User: A proline, set in a strand near the end of the chain, marks this site on a DUF2500 family protein from Lachnospiraceae. My binder is a nanobody, numbered sequentially.

Target: MTICYIYVSFIISKIKKKEGKIMKLTMNANYLNRESKPGIKDPNKINYTVLFMQGTDTVTLYTTEQVFNNLEIVPPMTECKVSLDYNSQYRSLRLMDVQPIKK

Starting binder: EVQLVESGGGLVQAGGSLRLSCAASGSTLSDSSNRWYRQAPGKQRELVASIWTNGVAKYVDSVKGRFTISRDNAENTLYLQMNSLKPEDTAVYYCWDFDPKYTYKSYWGQGTQVTVSS

Modelled complex:
């Protein structure tokens, strides 16, 4: 009884640690371009990427189909508020939202 | 569950105006990215206008200066004011709702017919 409870609590604690930690980040950046390409490992899966610029620096970010599609009507060089999820376990960024900045 | 109900379509003469409404339930439009799409007979559905959570609106070239997308957060309703209507604006108009913050899901309304006669 006691040993089983201890093992269950230990397993639950390890599962929670493996979920990783998501840090929510935001930045302002100029939208430049977007691209969709078939996945290398699975051509039936589409990878969506968006390119942003701050000053002379650029970053390419992976995103979802819905966020990618939300940029359809946004002109290049539009300043946007960019919302990112940072996964600290994998040290990876994912684009979660893009909003053109109000004039 | 999200439901979107369009209304305000009808028959109008060229040069006239219509205001479309899209009443939302199960979704808070102030937290949403919203769009109007349209589909003419035998054509693919096409984007007309977008509005983001911060109120920025963007339009396709064919409707710029004639159409206005807006939102009433108190009534949880999306609008499309259509002025200077042309026969080529004849289509079924659909509202679209996307949650970019919590669910990352999108929803479609059932559509409302707009017919512009010469």
């Amino acid at each position: 009884m006691t040993i089983c409870y201890i093992y269950v609590s230990f397993i639950i604690s390890k599962i929670k640690k493996k979920e990783g930690k998501i840090m929510k980040l935001t930045m302002n950046a100029n939208y430049l371009n977007r691209e969709s390409k078939p996945g290398i490992k699975d051509p039936n899966k589409i990878n969506y990427t968006v390119l942003f610029m701050q000053g002379t620096d650029t970053v390419t970010l992976y995103t979802t189909e819905q966020v990618f599609n939300n940029l359809e009507i946004v002109p290049p060089m539009t300043e946007c508020k960019v919302s990112l999820d940072y996964n600290s376990q994998y040290r990876s960024l994912r684009l979660m939202d893009v909003q053109p900045i109000k004039k | 569950e999200v439901q979107l109900v369009e209304s305000g379509g009808g028959l109008v003469q060229a040069g006239g105006s219509l205001r479309l409404s899209c009443a939302a339930s199960g979704s808070t439009l102030s937290d949403s990215s919203n769009r109007w799409y349209r589909q003419a007979p035998g054509k693919q559905r096409e984007l007309v206008a977008s509005i983001w959570t911060n109120g920025v609106a963007k339009y396709v070239d064919s409707v710029k200066g004639r159409f206005t997308i807006s939102r009433d957060n108190a009534e949880n309703t999306l609008y499309l004011q259509m002025n200077s209507l042309k026969p080529e604006d004849t289509a079924v108009y659909y509202c679209w709702d996307f949650d970019p913050k919590y669910t990352y899901k999108s929803y479609w309304g059932q559509g409302t017919q707009v017919t512009v006669s010469s």

Model: That is target Pro100, which binder Trp52, Val56 and Lys58 lie against. All structures and outcomes here are computed, not measured. Each step is compared with the incumbent, the best design so far.

User: Is N54D beneficial, detrimental or neutral?

Model: Strongly detrimental, by prediction. Binder Asn54 in CDR2 hydrogen-bonds to the target's Pro100 backbone, and the variant has no reliable pose. A carboxylate may sit poorly near backbone carbonyls.

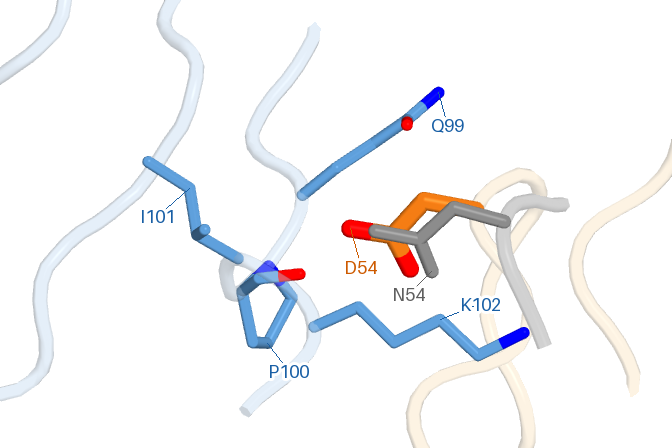
N54D overlaid on the earlier pose near target Pro100, with old side chain gray, new orange and target residues blue. Only one of the repeated predictions is pictured each time, with dashes for its possible hydrogen bonds; the discussion ignores those that don't recur across predictions.

User: Is V56T/W96Y/S106Q worth it?

Model: Probably not; predicted binding falls sharply. In the incumbent, Val56 rests on target Pro100 and Lys102, Trp96 grazes target Gln66 and Asn70, and Ser106 hydrogen-bonds to that glutamine. No dependable pose remains, and the blame cannot be divided.

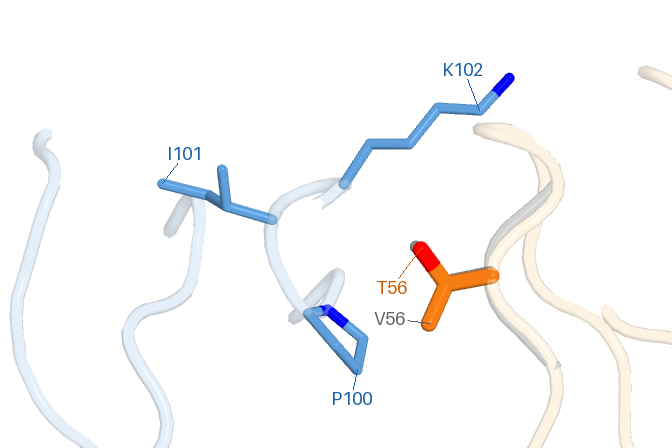
V56T overlaid on the earlier pose near target Pro100 and Lys102.

User: Does K58V gain or lose affinity?

Model: It loses much of its predicted affinity. Binder Lys58 stretches across target Ile73, Pro75 and Pro100. The variant's placement is uncertain, but valine is probably too short to cover this nonpolar patch.

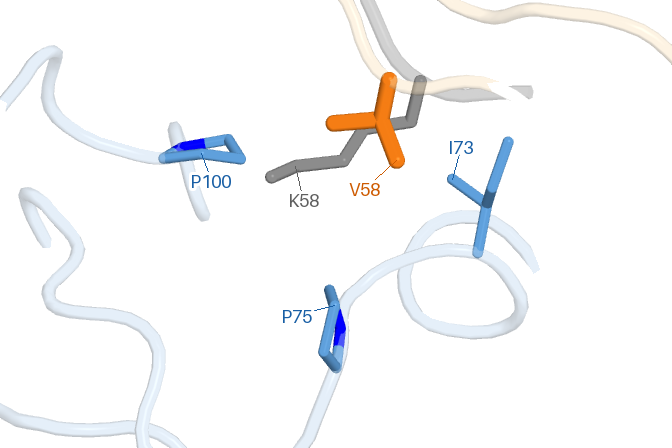
K58V near target Ile73, Pro75 and Pro100.

User: Which label fits V56E/S106Q?

Model: Severely detrimental in the model, with no trustworthy pose. Glutamate puts charge where binder Val56 meets target Pro100, and glutamine lengthens the partner of target Gln66. Either could be responsible.

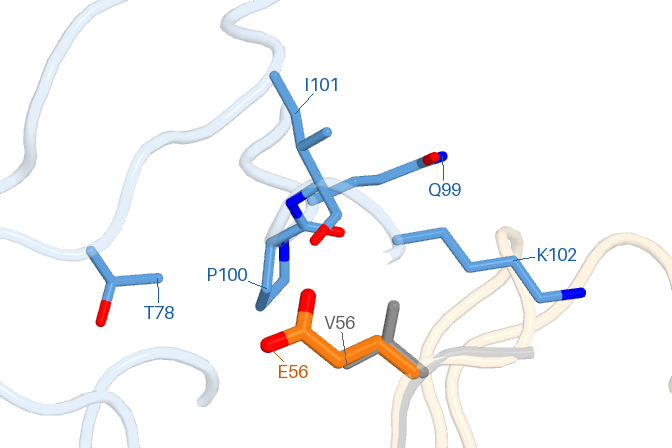
V56E overlaid on the earlier pose near target Pro100 and Lys102.

User: I'm thinking about S33T. Worth it?

Model: Probably, yes. A gain is predicted, making this the incumbent. In CDR1, Ser33 hydrogen-bonds to target Asn70, whereas Thr33 has no lasting contact. Binder Trp52 also leaves that asparagine, so the contacts don't explain the gain.

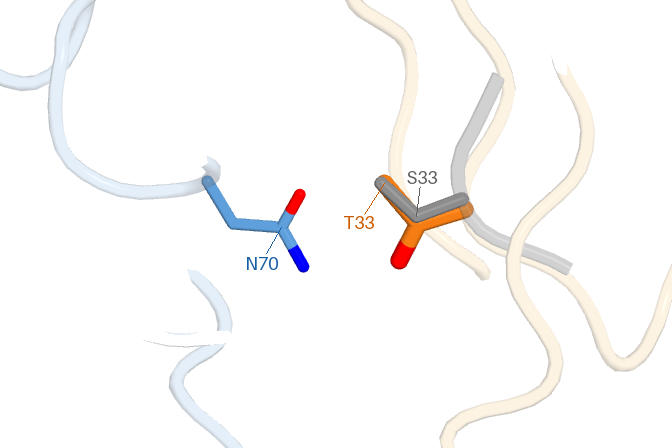
S33T near target Asn70.

User: Does affinity rise or fall with R35L?

Model: It is predicted to fall steeply. Binder Arg35 hydrogen-bonds to the backbone of target Asn69 and Asn70, and to the latter's side chain. Leucine cannot make those bonds, which may be why no convincing pose emerges.

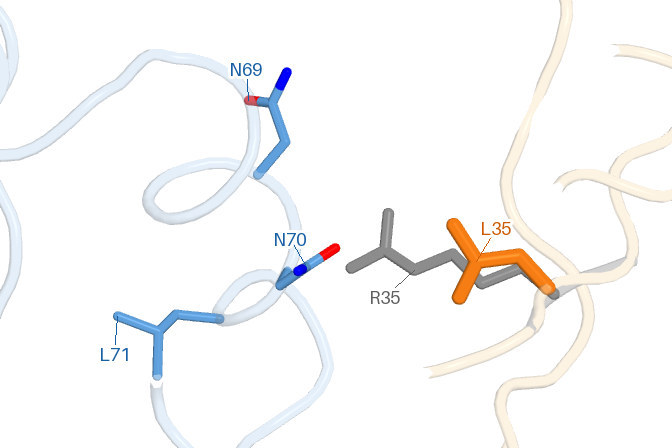
R35L overlaid on the earlier pose near target Asn69 and Asn70.

User: How would you label T53I/S106H?

Model: Highly detrimental, as computed. Binder Thr53 touches and hydrogen-bonds to target Gln99, while Ser106 bonds to target Gln66. Both hydroxyls go at once, and without a credible pose their effects are inseparable.

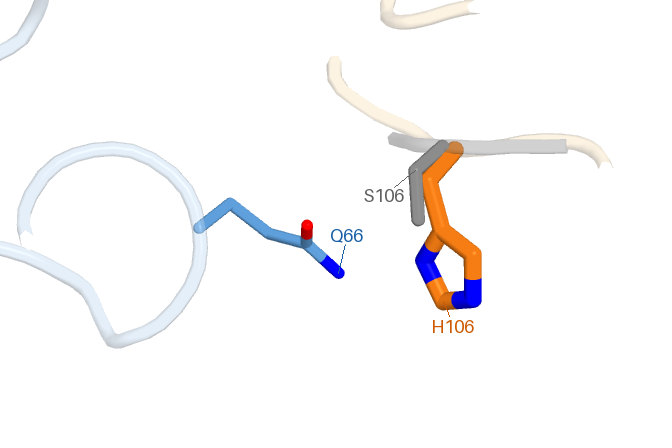
S106H overlaid on the earlier pose near target Gln66.

User: Is T33V/F98V worth making?

Model: Probably not; expected binding drops heavily and the pose becomes uncertain. Binder Thr33 has no stable contact, while Phe98 in CDR3 leans on target Gln66. Losing the ring is a plausible cause, though not an isolated one.

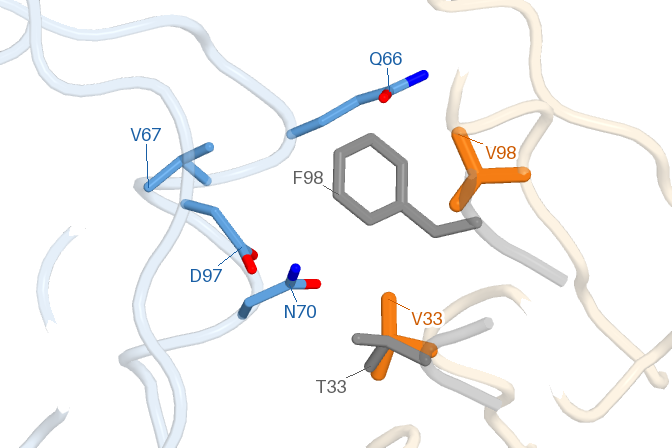
T33V/F98V near target Gln66, Val67 and Asn70.

User: Does T53I/K58M/F98Y gain or lose affinity?

Model: It gains predicted affinity and becomes the incumbent. Met58, long like lysine but uncharged, keeps target Ile73, Pro75 and Pro100 and adds Val74. Ile53 stays against target Gln99, bonding through its own backbone, and Tyr98 stays on target Gln66.

Elsewhere, binder Thr33 and Tyr104 gain hydrogen bonds to target Gln99 and Lys24, respectively, and binder Ser50 meets target Ile73. Binder Arg35 loses target Asn69, and binder Trp52 loses target Ile73 and Val98. No single mutation can take the credit, but Ile53 is tolerated here, casting suspicion on S106H earlier.

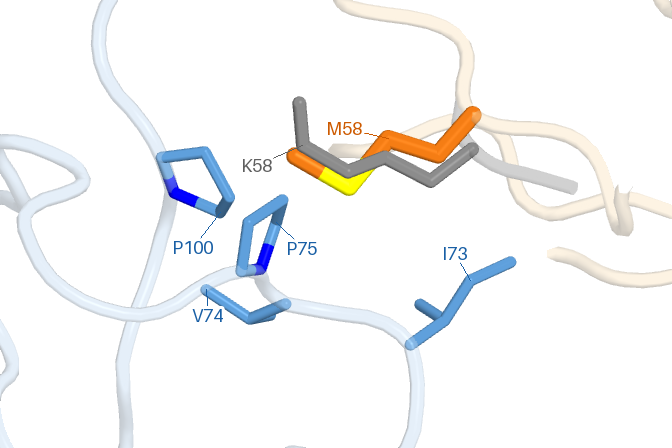
K58M near target Ile73, Val74, Pro75 and Pro100.

User: Is T28N beneficial, detrimental or neutral?

Model: Neutral, by prediction. Neither side chain at this CDR1 position keeps contact with the target, so the incumbent stands.

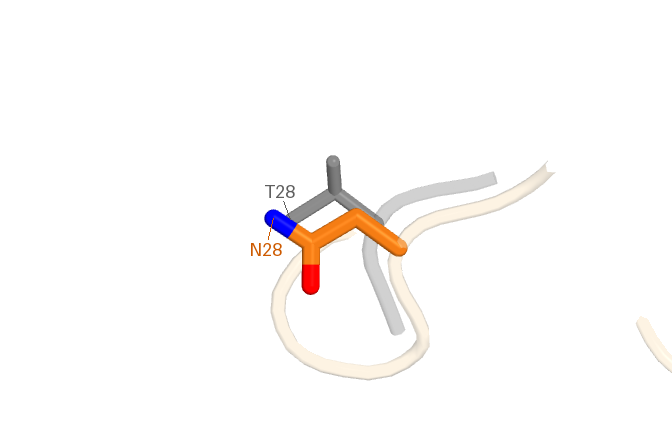
T28N, with no target residue close enough to draw.

User: Would T103S be worth it?

Model: Not for binding; essentially no change is expected. Neither threonine nor serine at this CDR3 position engages the target, and Thr103 stays.

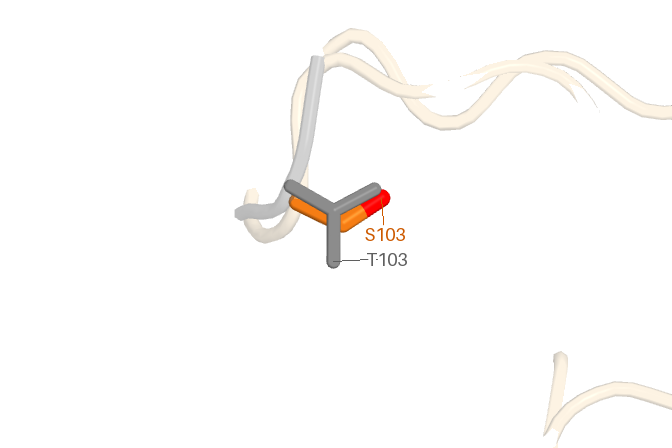
T103S, with no target residue close enough to draw.

User: Which way does M58R move affinity?

Model: Down, in the model. Arginine keeps target Ile73 and Pro75 but gives up Val74 and Pro100, suggesting its broad, charged tip fits this patch less well. Binder Trp52 regains target Ile73 and binder Tyr98 bonds to the target's Met96 backbone, without making up the loss.

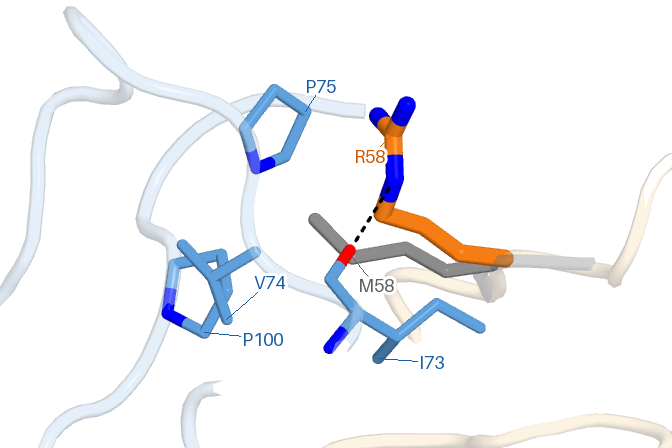
M58R near target Ile73, Val74, Pro75 and Pro100.

User: What label does N54Y/G55D get?

Model: Beneficial, as computed, so it is the new incumbent. Binder position 54 trades its bond to the target's Pro100 backbone for a ring lying against target Lys81, Gln99 and Ile101. Asp55 only brushes target Lys103, where glycine had no steady contact. Binder Val56 picks up target Pro100 and Ile101, while binder Ser50 leaves target Ile73. The ring's broad surface may help, though the two mutations are not separated.

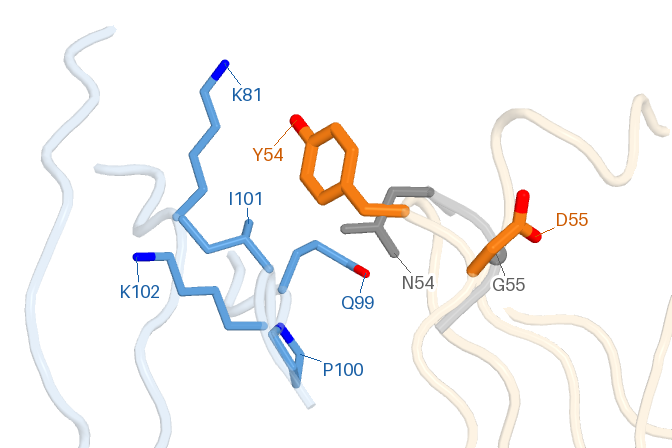
N54Y/G55D near target Lys81, Gln99 and Ile101.

User: Is W52R/Y54S/P100Y worth trying?

Model: Probably not; predicted binding plunges, leaving no reliable pose. Binder Trp52 covers target Val74, Gln99 and Pro100, binder Tyr54 covers target Lys81, Gln99 and Ile101, and the binder's own Pro100 meets target Asp97. Removing two aromatic rings could explain it, but so could replacing the rigid CDR3 proline.

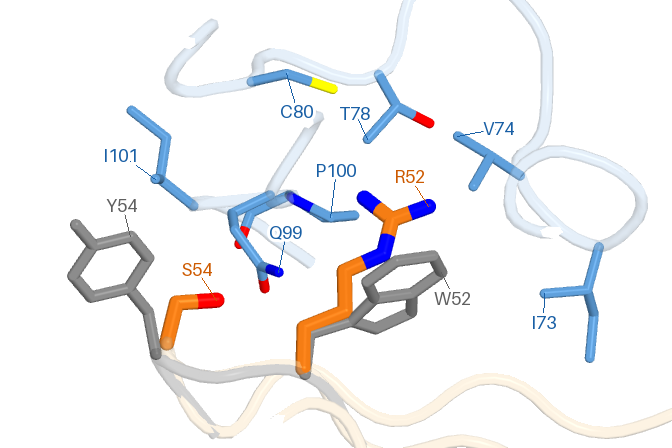
W52R/Y54S overlaid on the earlier pose near target Val74, Gln99 and Pro100.

User: Does Y54F gain or lose affinity?

Model: Neither; predicted affinity is about the same. Phenylalanine meets the same target Lys81, Gln99 and Ile101, so the hydroxyl appears dispensable. The incumbent keeps Tyr54.

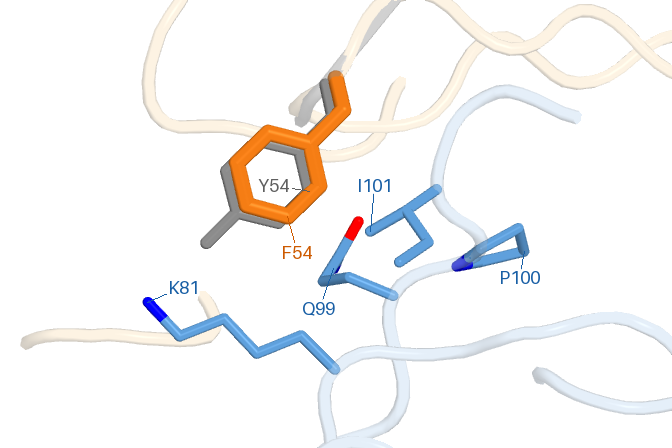
Y54F near target Lys81, Gln99 and Ile101.

User: And the label for Y98Q?

Model: Detrimental, by prediction. Glutamine swaps the ring's contact with target Gln66 for a hydrogen bond to target Asn70. Binder Ser50 gains target Ile73, and binder Trp52 shifts from target Gln99 to Asn70. Binder Pro100 loses target Asp97, and binder Tyr104 its bond to target Lys24. The ring may help seat CDR3.

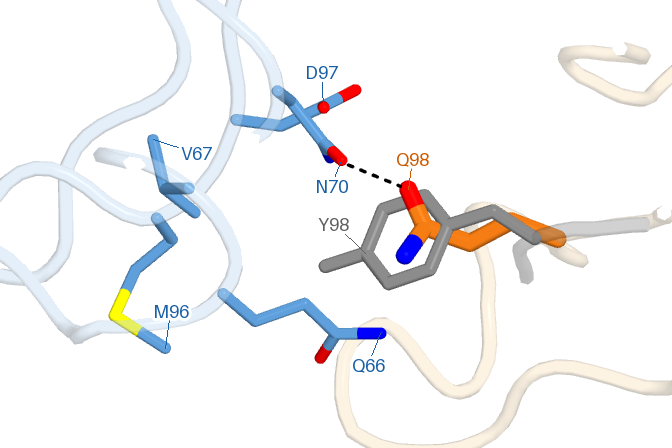
Y98Q near target Gln66, Asn70 and Asp97.

User: Which design comes out best?

Model: The one carrying S33T/T53I/N54Y/G55D/K58M/F98Y. Its predicted binding is far better than the starting design's, with a confidently modelled interface.

Final binder: EVQLVESGGGLVQAGGSLRLSCAASGSTLSDSTNRWYRQAPGKQRELVASIWIYDVAMYVDSVKGRFTISRDNAENTLYLQMNSLKPEDTAVYYCWDYDPKYTYKSYWGQGTQVTVSS

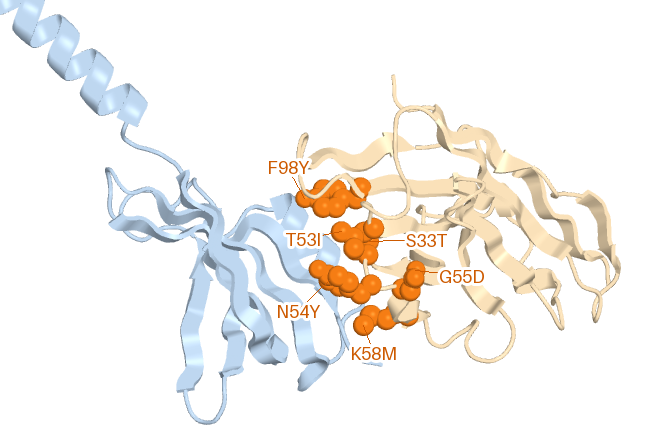
The whole final complex, target pale blue and binder pale orange, with side chains that differ from the start as orange spheres.

User: What does this target want from a binder?

Model: The predictions favor a largely nonpolar CDR2 around target Pro100. That means Trp52 and Val56 against the proline, Ile53 on target Gln99, an aromatic ring at binder position 54, and a long, uncharged Met58 reaching target Ile73, Val74 and Pro75. On the helical side, they favor binder Arg35 hydrogen-bonding to the target's Asn70 backbone and an aromatic at binder position 98 against target Gln66. Threonine is preferred to serine at binder position 33, while the swaps at 28 and 103 make little difference.

In the binder, they argue against aspartate at 54, leucine at 35, valine or arginine at 58, and glutamine at 98. Replacing Trp52, Val56, Pro100 or Ser106 also looks risky, though those changes appear only alongside other mutations.